Engineer: The target is bacterial small ribosomal subunit protein uS15: MLKKEEKEQIIKLAQMHEKDTGSSGVQFLLLTAKINSLEDHVKKHKKDKQTQRTLLKLYAKRRKLRKYLIENYPEIYTKIRELL

The starting antibody Fv is: VH: QVQLVQSGAEVKKPGASVKVSCKASGYTFTDHNMHWVRQAPGQGLEWMGTIDPEDDITNYAQKFQGRVSMTRDTSTSTVYMELSSLRYEDTAVYYCARRPPPQFIGGVLRLGLGLAYWGQGTLVTVSS VL: QSVLTQPASVSGSPGQSITISCTGTSSDVGKLKFVSWYQQHPGKAPKLMIYEVSERPSGVSSRFSGSKSGNTASLTISGLQAEDEADYYCFSYLGPNNPVFGGGTKLTVL

Structure prediction before any mutation:
């Protein structure tokens, strides 16, 4: 799981506000990392339908969060995209 | 498999512009930023900037601000880097490059902060 | 200008271990988090050898290892081979969205 020091380094690297700590920017990065890991899992285990269904839910959640960031915190979104 | 294929070598005069292309394949083009890095003959690597192909958002190194323009064509999965007002010191090999995505490996977050995928390079020569 | 200092050259004999250093400042910018290392043979694109200080990408030999102590990152190559002769670059961030390469080190295999 993400350690406090690692979370702080992400926040610092992305120039996110302290009031946004644990915010939509960090959550977008964590969600993207989970999606990428599950995509690799599904490539190796094509019969795992439960993971495929989970991926669909995570894609929808990420799309909603991306829209929120673009509309409300475009500078943060740009910096998080550098980490993708 | 990720592949980045760049346009061919160019010879330009001082004051002209050059536009180098980088065609991407093997991944979802709009999901990943593209970086540009150059290397003058006998010199080290120099980061120039990035473009997000989804929304055209760019981030340029201060040294190139005002002279560099990065664009993309999503229909051909191609990124372009244009450098204007060329000088002799702009003679270099220009590379496009991409990071691996952030990922959990063994439960540990890996941000992928390294340029894992590189184009073959494009030599741009500025001479009279 | 580069704030990541590397020796201009290092040399070693086949079978030996060598270490290439990459030193930043003692500031937060110079703590060398997320350091990556690149190998470049003449006329070729750079190849990622190490990222996030010590992680090897798939396909990179275990002879290559990375570490960090204080504000200095190190790339160590054990069992030195002729094909290891190349230029080596470190890469890190000086601040948000401000990445920089070190000046590079030429490794000669004697």
């Amino acid at each position: 799981m993400l350690k406090k020091e690692e979370k702080e380094q992400i926040i610092k690297l992305a120039q996110m506000h302290e009031k946004d700590t644990g915010s939509s920017g960090v959550q977008f990065l964590l969600l993207t990392a989970k999606i990428n890991s599950l995509e690799d899992h599904v490539k190796k285990h094509k019969k795992d339908k439960q993971t495929q269904r989970t991926l669909l839910k995570l894609y929808a959640k990420r799309r909603k969060l991306r829209k929120y960031l673009i509309e409300n915190y475009p500078e943060i979104y740009t910096k998080i995209r550098e980490l993708l | 498999q990720v592949q980045l294929v760049q346009s061919g070598a160019e010879v330009k005069k001082p004051g002209a512009s050059v536009k180098v292309s980088c065609k991407a394949s093997g991944y979802t083009f709009t999901d990943h930023n593209m970086h540009w890095v150059r290397q003058a003959p006998g010199q080290g690597l120099e980061w120039m900037g990035t473009i997000d192909p989804e929304d055209d958002i760019t981030n340029y190194a201060q040294k190139f601000q005002g002279r560099v323009s990065m664009t993309r064509d999503t229909s051909t999965s191609t990124v372009y880097m244009e450098l204007s007002s060329l000088r002799y010191e702009d003679t270099a090999v220009y590379y496009c490059a991409r990071r691996p995505p952030p990922q959990f490996i063994g439960g540990v977050l890996r941000l992928g902060l390294g340029l894992a995928y590189w184009g073959q390079g494009t030599l741009v020569t500025v001479s009279s | 200008q580069s704030v990541l200092t590397q020796p201009a050259s290092v040399s070693g004999s086949p079978g030996q271990s060598i270490t290439i250093s990459c030193t930043g400042t003692s500031s937060d910018v110079g703590k060398l988090k997320f350091v990556s290392w690149y190998q470049q043979h003449p006329g070729k694109a750079p190849k990622l050898m190490i990222y996030e200080v010590s992680e090897r990408p798939s396909g990179v030999s275990s002879r290559f290892s990375g570490s960090k102590s204080g504000n200095t990152a190190s790339l160590t190559i054990s069992g030195l081979q002729a094909e290891d002769e190349a230029d080596y670059y470190c890469f890190s961030y000086l601040g948000p969205n401000n990445p920089v390469f070190g000046g590079g080190t030429k490794l000669t295999v004697l």

Analyst: All structures and binding effects here are computed, not measured.

Engineer: The first mutation is H:P102I, numbering sequentially along each chain, with H: for heavy, L: for light and no prefix for the target. In CDR-H3, H:Pro102 rests against Leu29 and Leu84, and its backbone hydrogen-bonds to Asn36. Is binding gained or reduced?

Analyst: Gained, by prediction, so this becomes the parent sequence. Isoleucine keeps Leu29 and the backbone bond, trading Leu84 for Thr32 and Ala33. Its branched, nonpolar side chain probably fits this helical surface better.

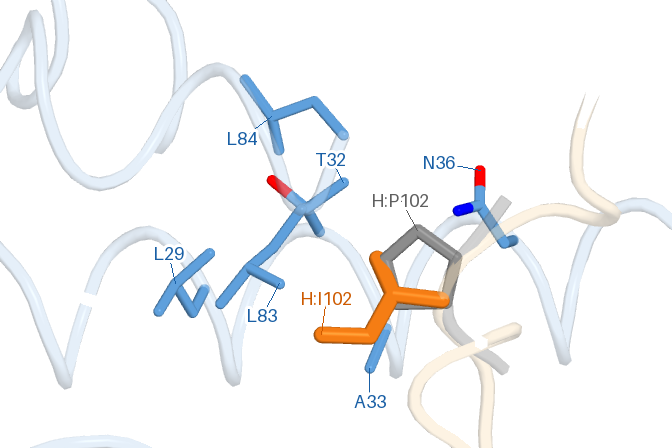
H:P102I near Leu29, Thr32 and Ala33, with the old side chain gray, the new one orange and target residues blue. Only one of the repeated predictions is pictured each time, with dashes for its possible hydrogen bonds; the text goes by what most predictions agree on, which may be fewer bonds.

Engineer: H:Gln103 only grazes Ala33, Asn36, Ser37 and Asp40, while L:Tyr93 in CDR-L3 lies against Leu13. Would H:Q103Y/L:Y93F help or hurt the interaction?

Analyst: Hurt, badly, in the prediction. No reliable binding arrangement emerges, so contacts cannot show whether the added ring or the missing hydroxyl is responsible.

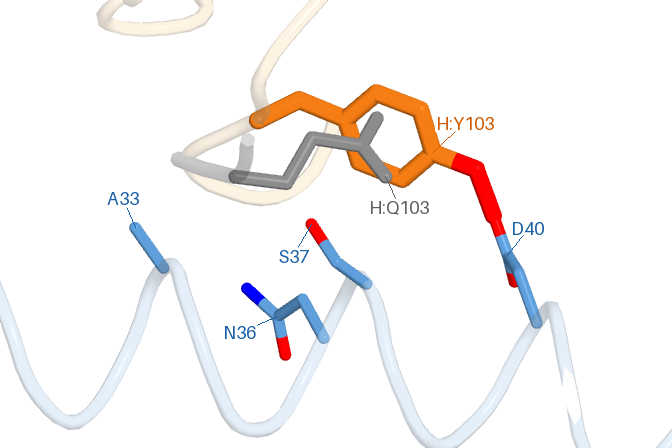
H:Q103Y beside Asn36, Ser37 and Asp40.

Engineer: H:Phe104 touches Ala33 and Lys34, with a backbone bond to Ser37. L:Lys33 in CDR-L1 has no lasting contact. If H:F104Y/L:K33A were built, would it beat the parent sequence?

Analyst: Most likely, yes. Predicted binding improves, and both mutations carry forward. Tyrosine makes the same contacts and alanine has no steady partner, leaving the gain unexplained.

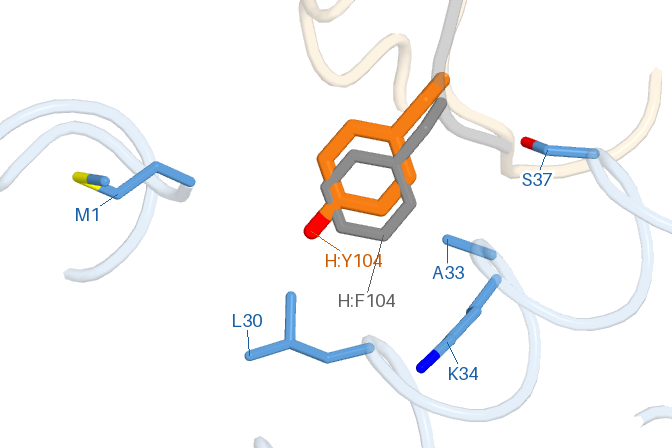
H:F104Y beside Ala33, Lys34 and Ser37.

Engineer: L:Pro99 in CDR-L3 has no consistent contact with the target. Rate L:P99W as positive, negative or null for affinity.

Analyst: Positive, as modelled, and it joins the parent sequence. Tryptophan hydrogen-bonds to Glu82 and presses against Leu83, while H:Asn33 gains contact with Leu84. The large indole probably bridges a gap, offering both an NH donor and a nonpolar face.

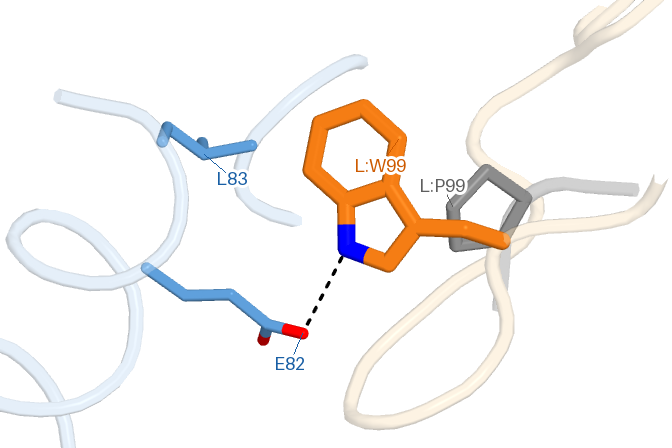
L:P99W with Glu82 and Leu83.

Engineer: H:Asp52 in CDR-H2 forms a salt bridge with Arg81, H:Leu109 in CDR-H3 touches Glu6 and Leu30, and L:Gly95 skims Gln15 and Glu82. L:Trp99 holds Glu82 and Leu83. Does H:D52Y/H:L109W/L:G95L/L:W99Y give the target a stronger partner?

Analyst: No, a far weaker one is predicted. H:Trp109 reaches more residues, H:Tyr52 meets Arg81 and Leu84, and L:Leu95 meets Gln15, but the binder shifts. The salt bridge disappears, L:Tyr99 hardly reaches Glu82, and H:Ile102 leaves Leu29 and Ala33. Added bulk may displace useful contacts, though no single mutation can be blamed.

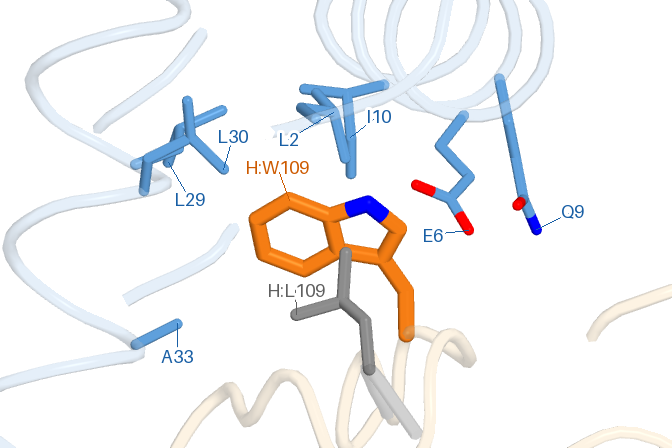
H:L109W among Glu6, Ile10, Leu29 and Leu30.

Engineer: In the current parent sequence, H:Tyr104 touches Ala33 and Lys34, bonds to Ser37 through its backbone, and also hydrogen-bonds to Glu6. Is binding gained or reduced with H:Y104L?

Analyst: Reduced, the prediction says. Leucine retains the other contacts but loses Glu6, suggesting that the ring's reach and its hydroxyl are useful.

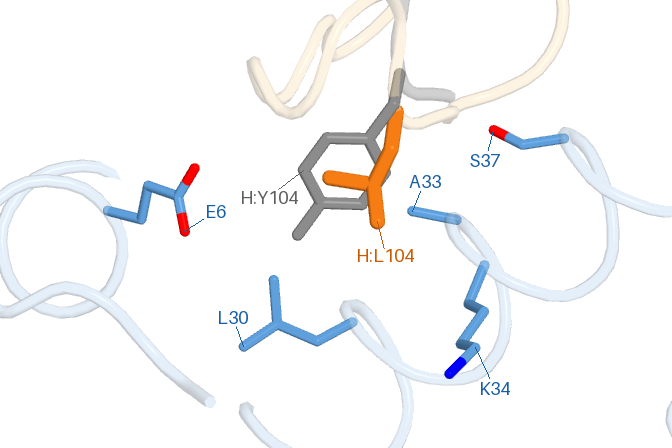
H:Y104L near Glu6, Ala33 and Lys34.

Engineer: H:Asp55 in CDR-H2 just brushes Tyr77. Would H:D55F help or hurt?

Analyst: Neither, really: computed binding is about level, so aspartate stays. Phenylalanine settles against Tyr77, but contacts elsewhere are both made and lost, perhaps cancelling out.

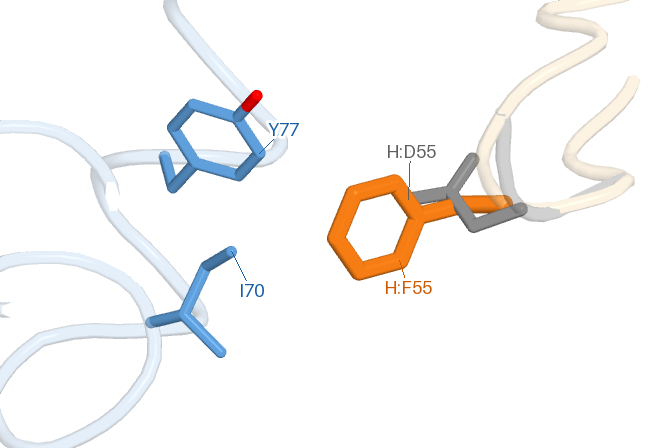
H:D55F near Ile70 and Tyr77, with the old binder overlaid on the new pose.

Engineer: L:Pro96 in CDR-L3 has only glancing contact with Gln15, Lys79 and Glu82. Would an L:P96S variant beat the parent sequence?

Analyst: Probably not; they are predicted to be even, and proline stays. Serine hydrogen-bonds to Gln15 through both backbone and side chain, but these bonds may merely replace ones to water.

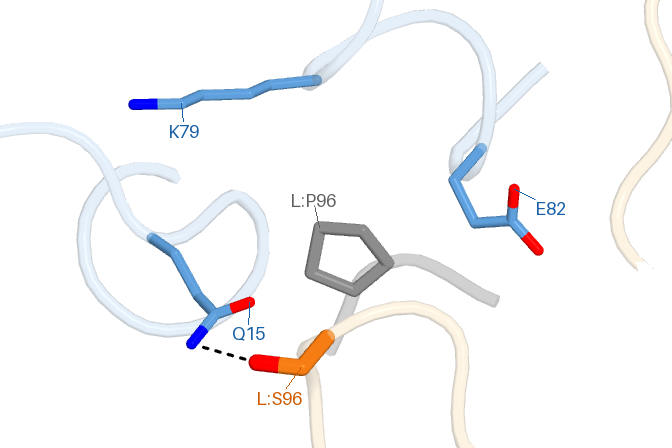
L:P96S with Gln15, Lys79 and Glu82.

Engineer: H:Asp52 pairs with Arg81, H:Asn59 touches Glu82, the L:Leu94 backbone bonds to Gln15, and L:Gly95 grazes Gln15 and Glu82. How does H:D52L/H:N59M/L:L94V/L:G95S rate for affinity?

Analyst: Null, by prediction, so it is not kept. H:Leu52 lies against Arg81 without a charge pair, H:Met59 adds Thr78, and the light-chain contacts change little. The salt bridge may be dispensable, or the new packing may compensate.

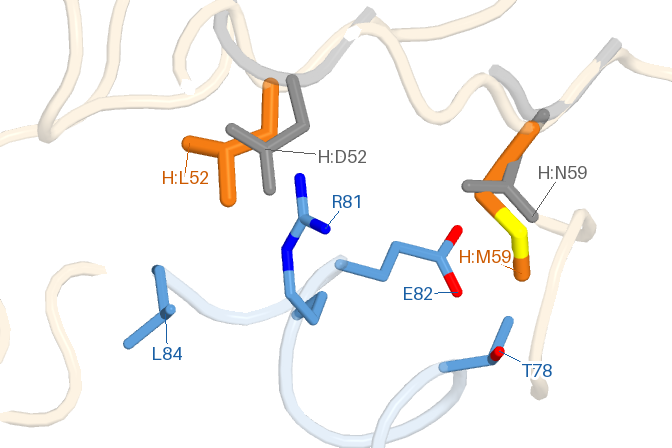
H:D52L/H:N59M near Thr78, Arg81 and Glu82.

Engineer: Next is H:D52N/H:R99L/H:L111I/L:P96S. In CDR-H3, H:Arg99 bonds to the backbone of Glu82, Leu83 and Leu84, and H:Leu111 touches Leu13. H:Asp52 still pairs with Arg81, and L:Pro96 still skims Gln15. Does this make a stronger partner?

Analyst: Yes, a stronger one is predicted, and all four enter the parent sequence. H:Asn52 hydrogen-bonds to Arg81, H:Ile111 adds Gln9, and L:Ser96 bonds to Gln15, while H:Leu99 gives up arginine's bonds. In CDR-H1, H:Thr30 and H:Asn33 gain bonds to Arg81, and H:Asp31 pairs with Arg66. This rearranged polar network may explain the gain, but the credit cannot be divided, and L:P96S alone is neutral.

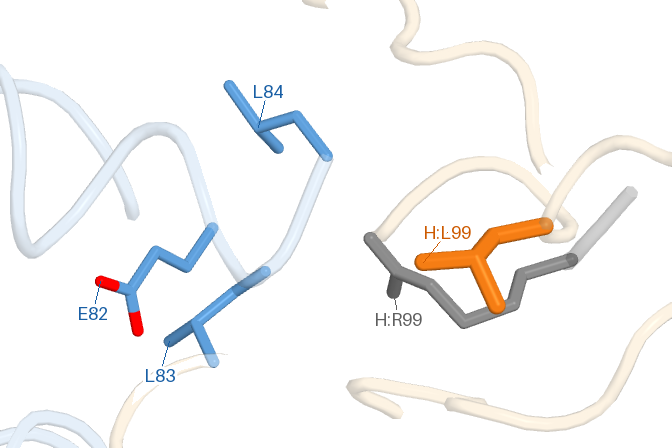
H:R99L beside Glu82, Leu83 and Leu84.

Engineer: H:Ile102 now sits against Thr32 and Ala33, its backbone bonded to Asn36. Is binding gained or reduced with H:I102Y?

Analyst: Reduced, as computed. Tyrosine keeps Ala33 and Asn36 and reaches Leu29, Leu83 and Leu84, but loses Thr32. Since isoleucine also beats proline, a compact, branched shape seems to matter more than reach.

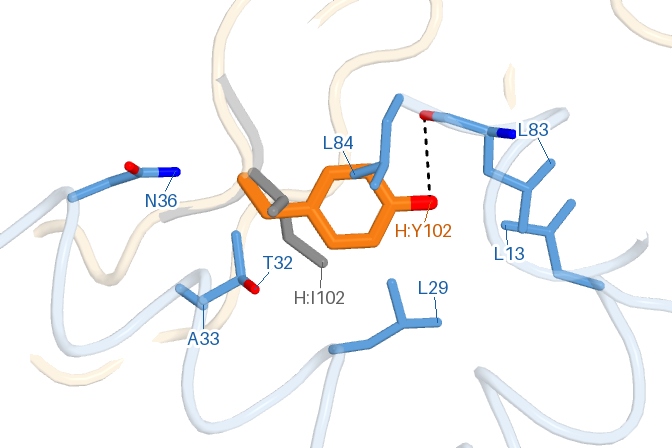
H:I102Y among Leu29, Thr32, Ala33 and Leu84.

Engineer: L:Ser96 hydrogen-bonds to Gln15. Would L:S96T help or hurt?

Analyst: Neither, in the prediction, so serine stays. Threonine keeps that bond and adds one through its backbone, its hydroxyl presumably doing much the same job.

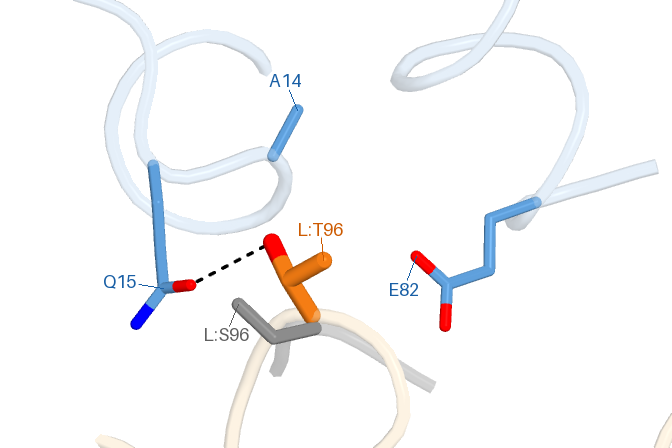
L:S96T near Ala14, Gln15 and Glu82.

Engineer: H:Asp31 pairs with Arg66, H:Asn33 bonds to Arg81 and Leu84, H:Gln103 skims the helix around Ser37, and L:Ser96 bonds to Gln15. If built, would H:D31N/H:N33H/H:Q103S/L:S96D beat the parent sequence?

Analyst: Probably not; it is expected to fall short. H:Asn31 bonds to Arg81, H:His33 to the backbone of Arg81 and Leu84, and H:Ser103 to Ser37, while L:Asp96 scarcely meets Gln15. Losing the H:Asp31 salt bridge and the H:Asn33 bond to Arg81's side chain may be the cost, though neither is isolated.

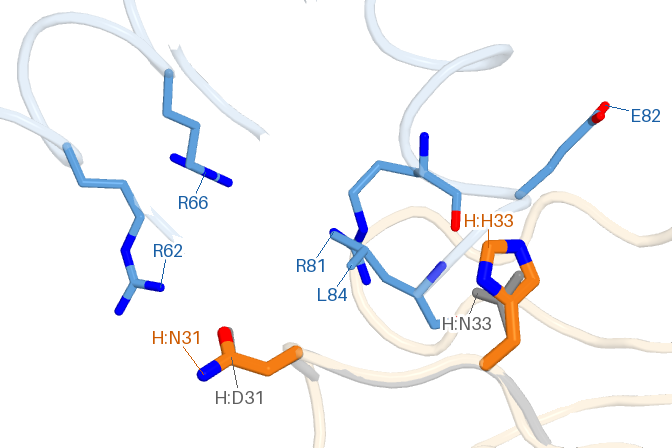
H:D31N/H:N33H near Arg66, Arg81 and Leu84.

Engineer: Returning to L:Ser96 and its bond to Gln15, rate L:S96A for affinity.

Analyst: Null, most likely, by prediction, and the parent sequence stands. Alanine only brushes Gln15 and Glu82, which suggests the hydrogen bond contributes little.

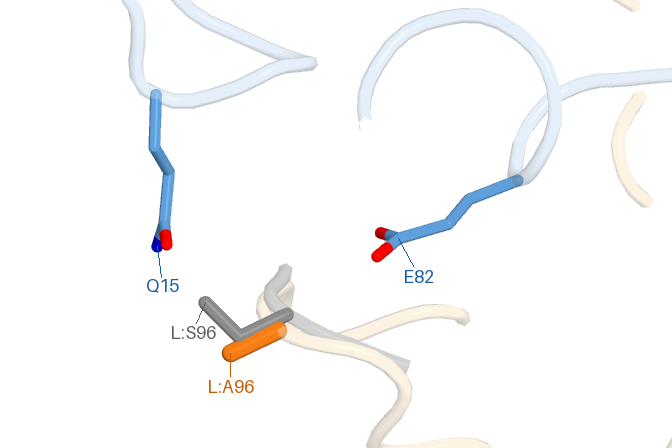
L:S96A with Gln15 and Glu82.

Engineer: L:Asn97 rests on Glu82 and bonds to it through the backbone. Does L:N97Y give the target a stronger partner?

Analyst: No, an equivalent one as modelled, so asparagine stays. Tyrosine spreads across Thr78, Lys79 and Glu82, but the backbone bond goes, as does the L:Tyr93 bond to Glu82. Heavy-chain residues bond to Glu82 instead, probably an even exchange.

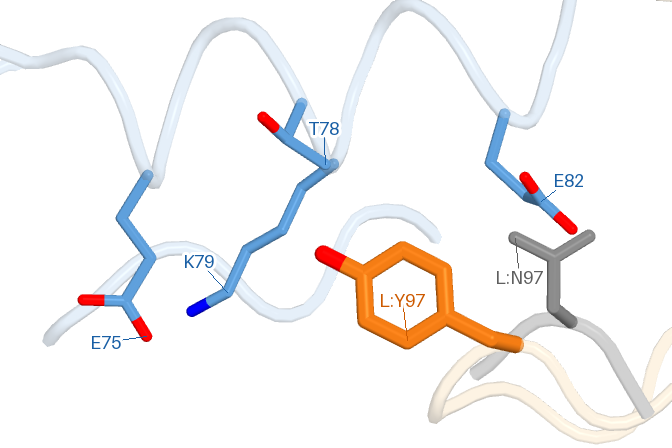
L:N97Y beside Thr78, Lys79 and Glu82.

Engineer: H:Ile102 touches Thr32 and Ala33, H:Leu109 touches Glu6 and Leu30, and L:Ser96 bonds to Gln15. L:Tyr93 lies against Leu13 and Leu83 while bonding to Glu82. Is binding gained or reduced with H:I102K/H:L109Y/L:Y93L/L:S96P?

Analyst: Greatly reduced, by prediction. The modelled complex is too uncertain to read contacts from. Placing a charge on a largely nonpolar patch and removing the L:Tyr93 ring are plausible causes, but remain guesses.

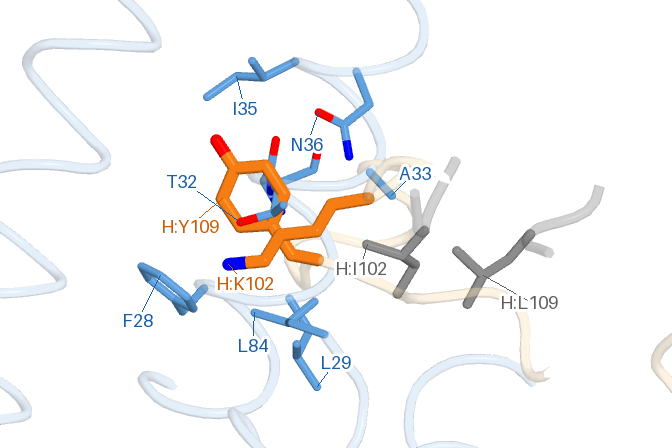
H:I102K/H:L109Y near Leu29, Thr32 and Ala33, with the variant overlaid on the earlier design's pose.

Engineer: H:Glu54 in CDR-H2 forms salt bridges with Arg66 and Arg81 and hydrogen-bonds to Tyr77. L:Tyr93 again meets Leu13, Leu83 and Glu82. Would H:E54D/L:Y93E help or hurt?

Analyst: Hurt, severely, in the prediction. The shorter H:Asp54 hardly reaches Arg81, and L:Glu93 loses the leucine contacts while bringing a negative charge close to Glu82. Lost reach and repulsion could both contribute.

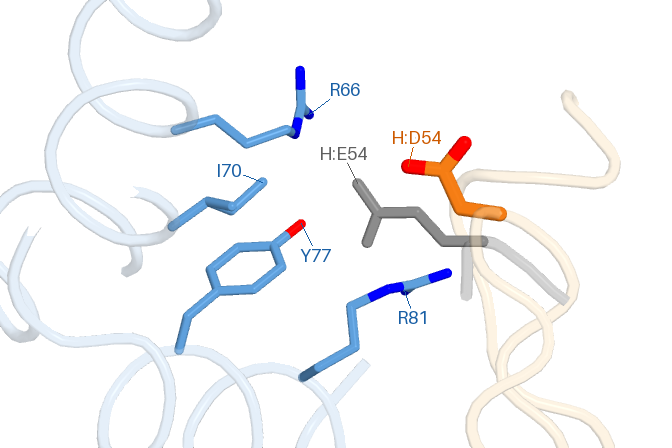
H:E54D among Arg66, Tyr77 and Arg81.

Engineer: Which design is best overall?

Analyst: The one carrying H:D52N/H:R99L/H:P102I/H:F104Y/H:L111I and L:K33A/L:P96S/L:P99W. It is predicted to bind far better than the start, with a confidently modelled interface.

Its sequence is: VH: QVQLVQSGAEVKKPGASVKVSCKASGYTFTDHNMHWVRQAPGQGLEWMGTINPEDDITNYAQKFQGRVSMTRDTSTSTVYMELSSLRYEDTAVYYCARLPPIQYIGGVLRIGLGLAYWGQGTLVTVSS VL: QSVLTQPASVSGSPGQSITISCTGTSSDVGKLAFVSWYQQHPGKAPKLMIYEVSERPSGVSSRFSGSKSGNTASLTISGLQAEDEADYYCFSYLGSNNWVFGGGTKLTVL

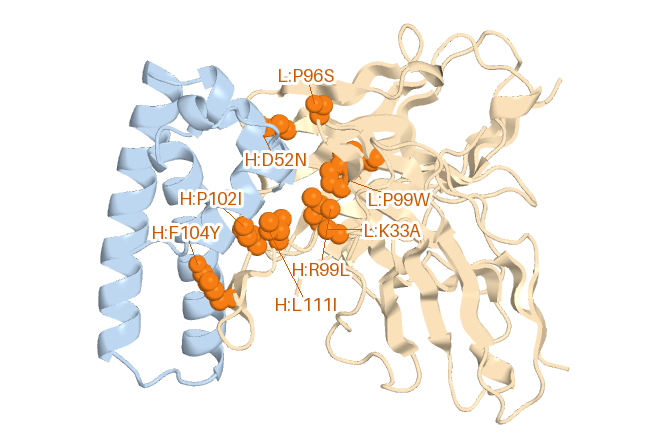
The whole final complex, with the target pale blue, the binder pale orange and side chains that differ from the start as orange spheres.

Engineer: What does this target want from a binder?

Analyst: Single mutations give the clearest guidance. The predictions favor branched, nonpolar H:Ile102 against Thr32 and Ala33, aromatic H:Tyr104 reaching Glu6, and L:Trp99, which meets Glu82 and Leu83 when introduced, though it is not among the final design's main contacts.

Combined variants suggest keeping acidic H:Asp31 and H:Glu54, with polar H:Asn33 and H:Asn52, around Arg66 and Arg81. They also favor L:Tyr93, since every variant replacing it fares far worse, always alongside other mutations. Aliphatic H:Leu109, H:Ile111 and H:Leu113 cover the target's Leu30, Leu13 and Leu83, while L:Ser96 can give way to other small, uncharged residues.

The predictions disfavor tyrosine in place of H:Ile102 and leucine in place of H:Tyr104. Less certainly, they argue against an acid beside Glu82, shortening H:Glu54, or adding several bulky residues at once, as extra contacts alone often bring no predicted gain.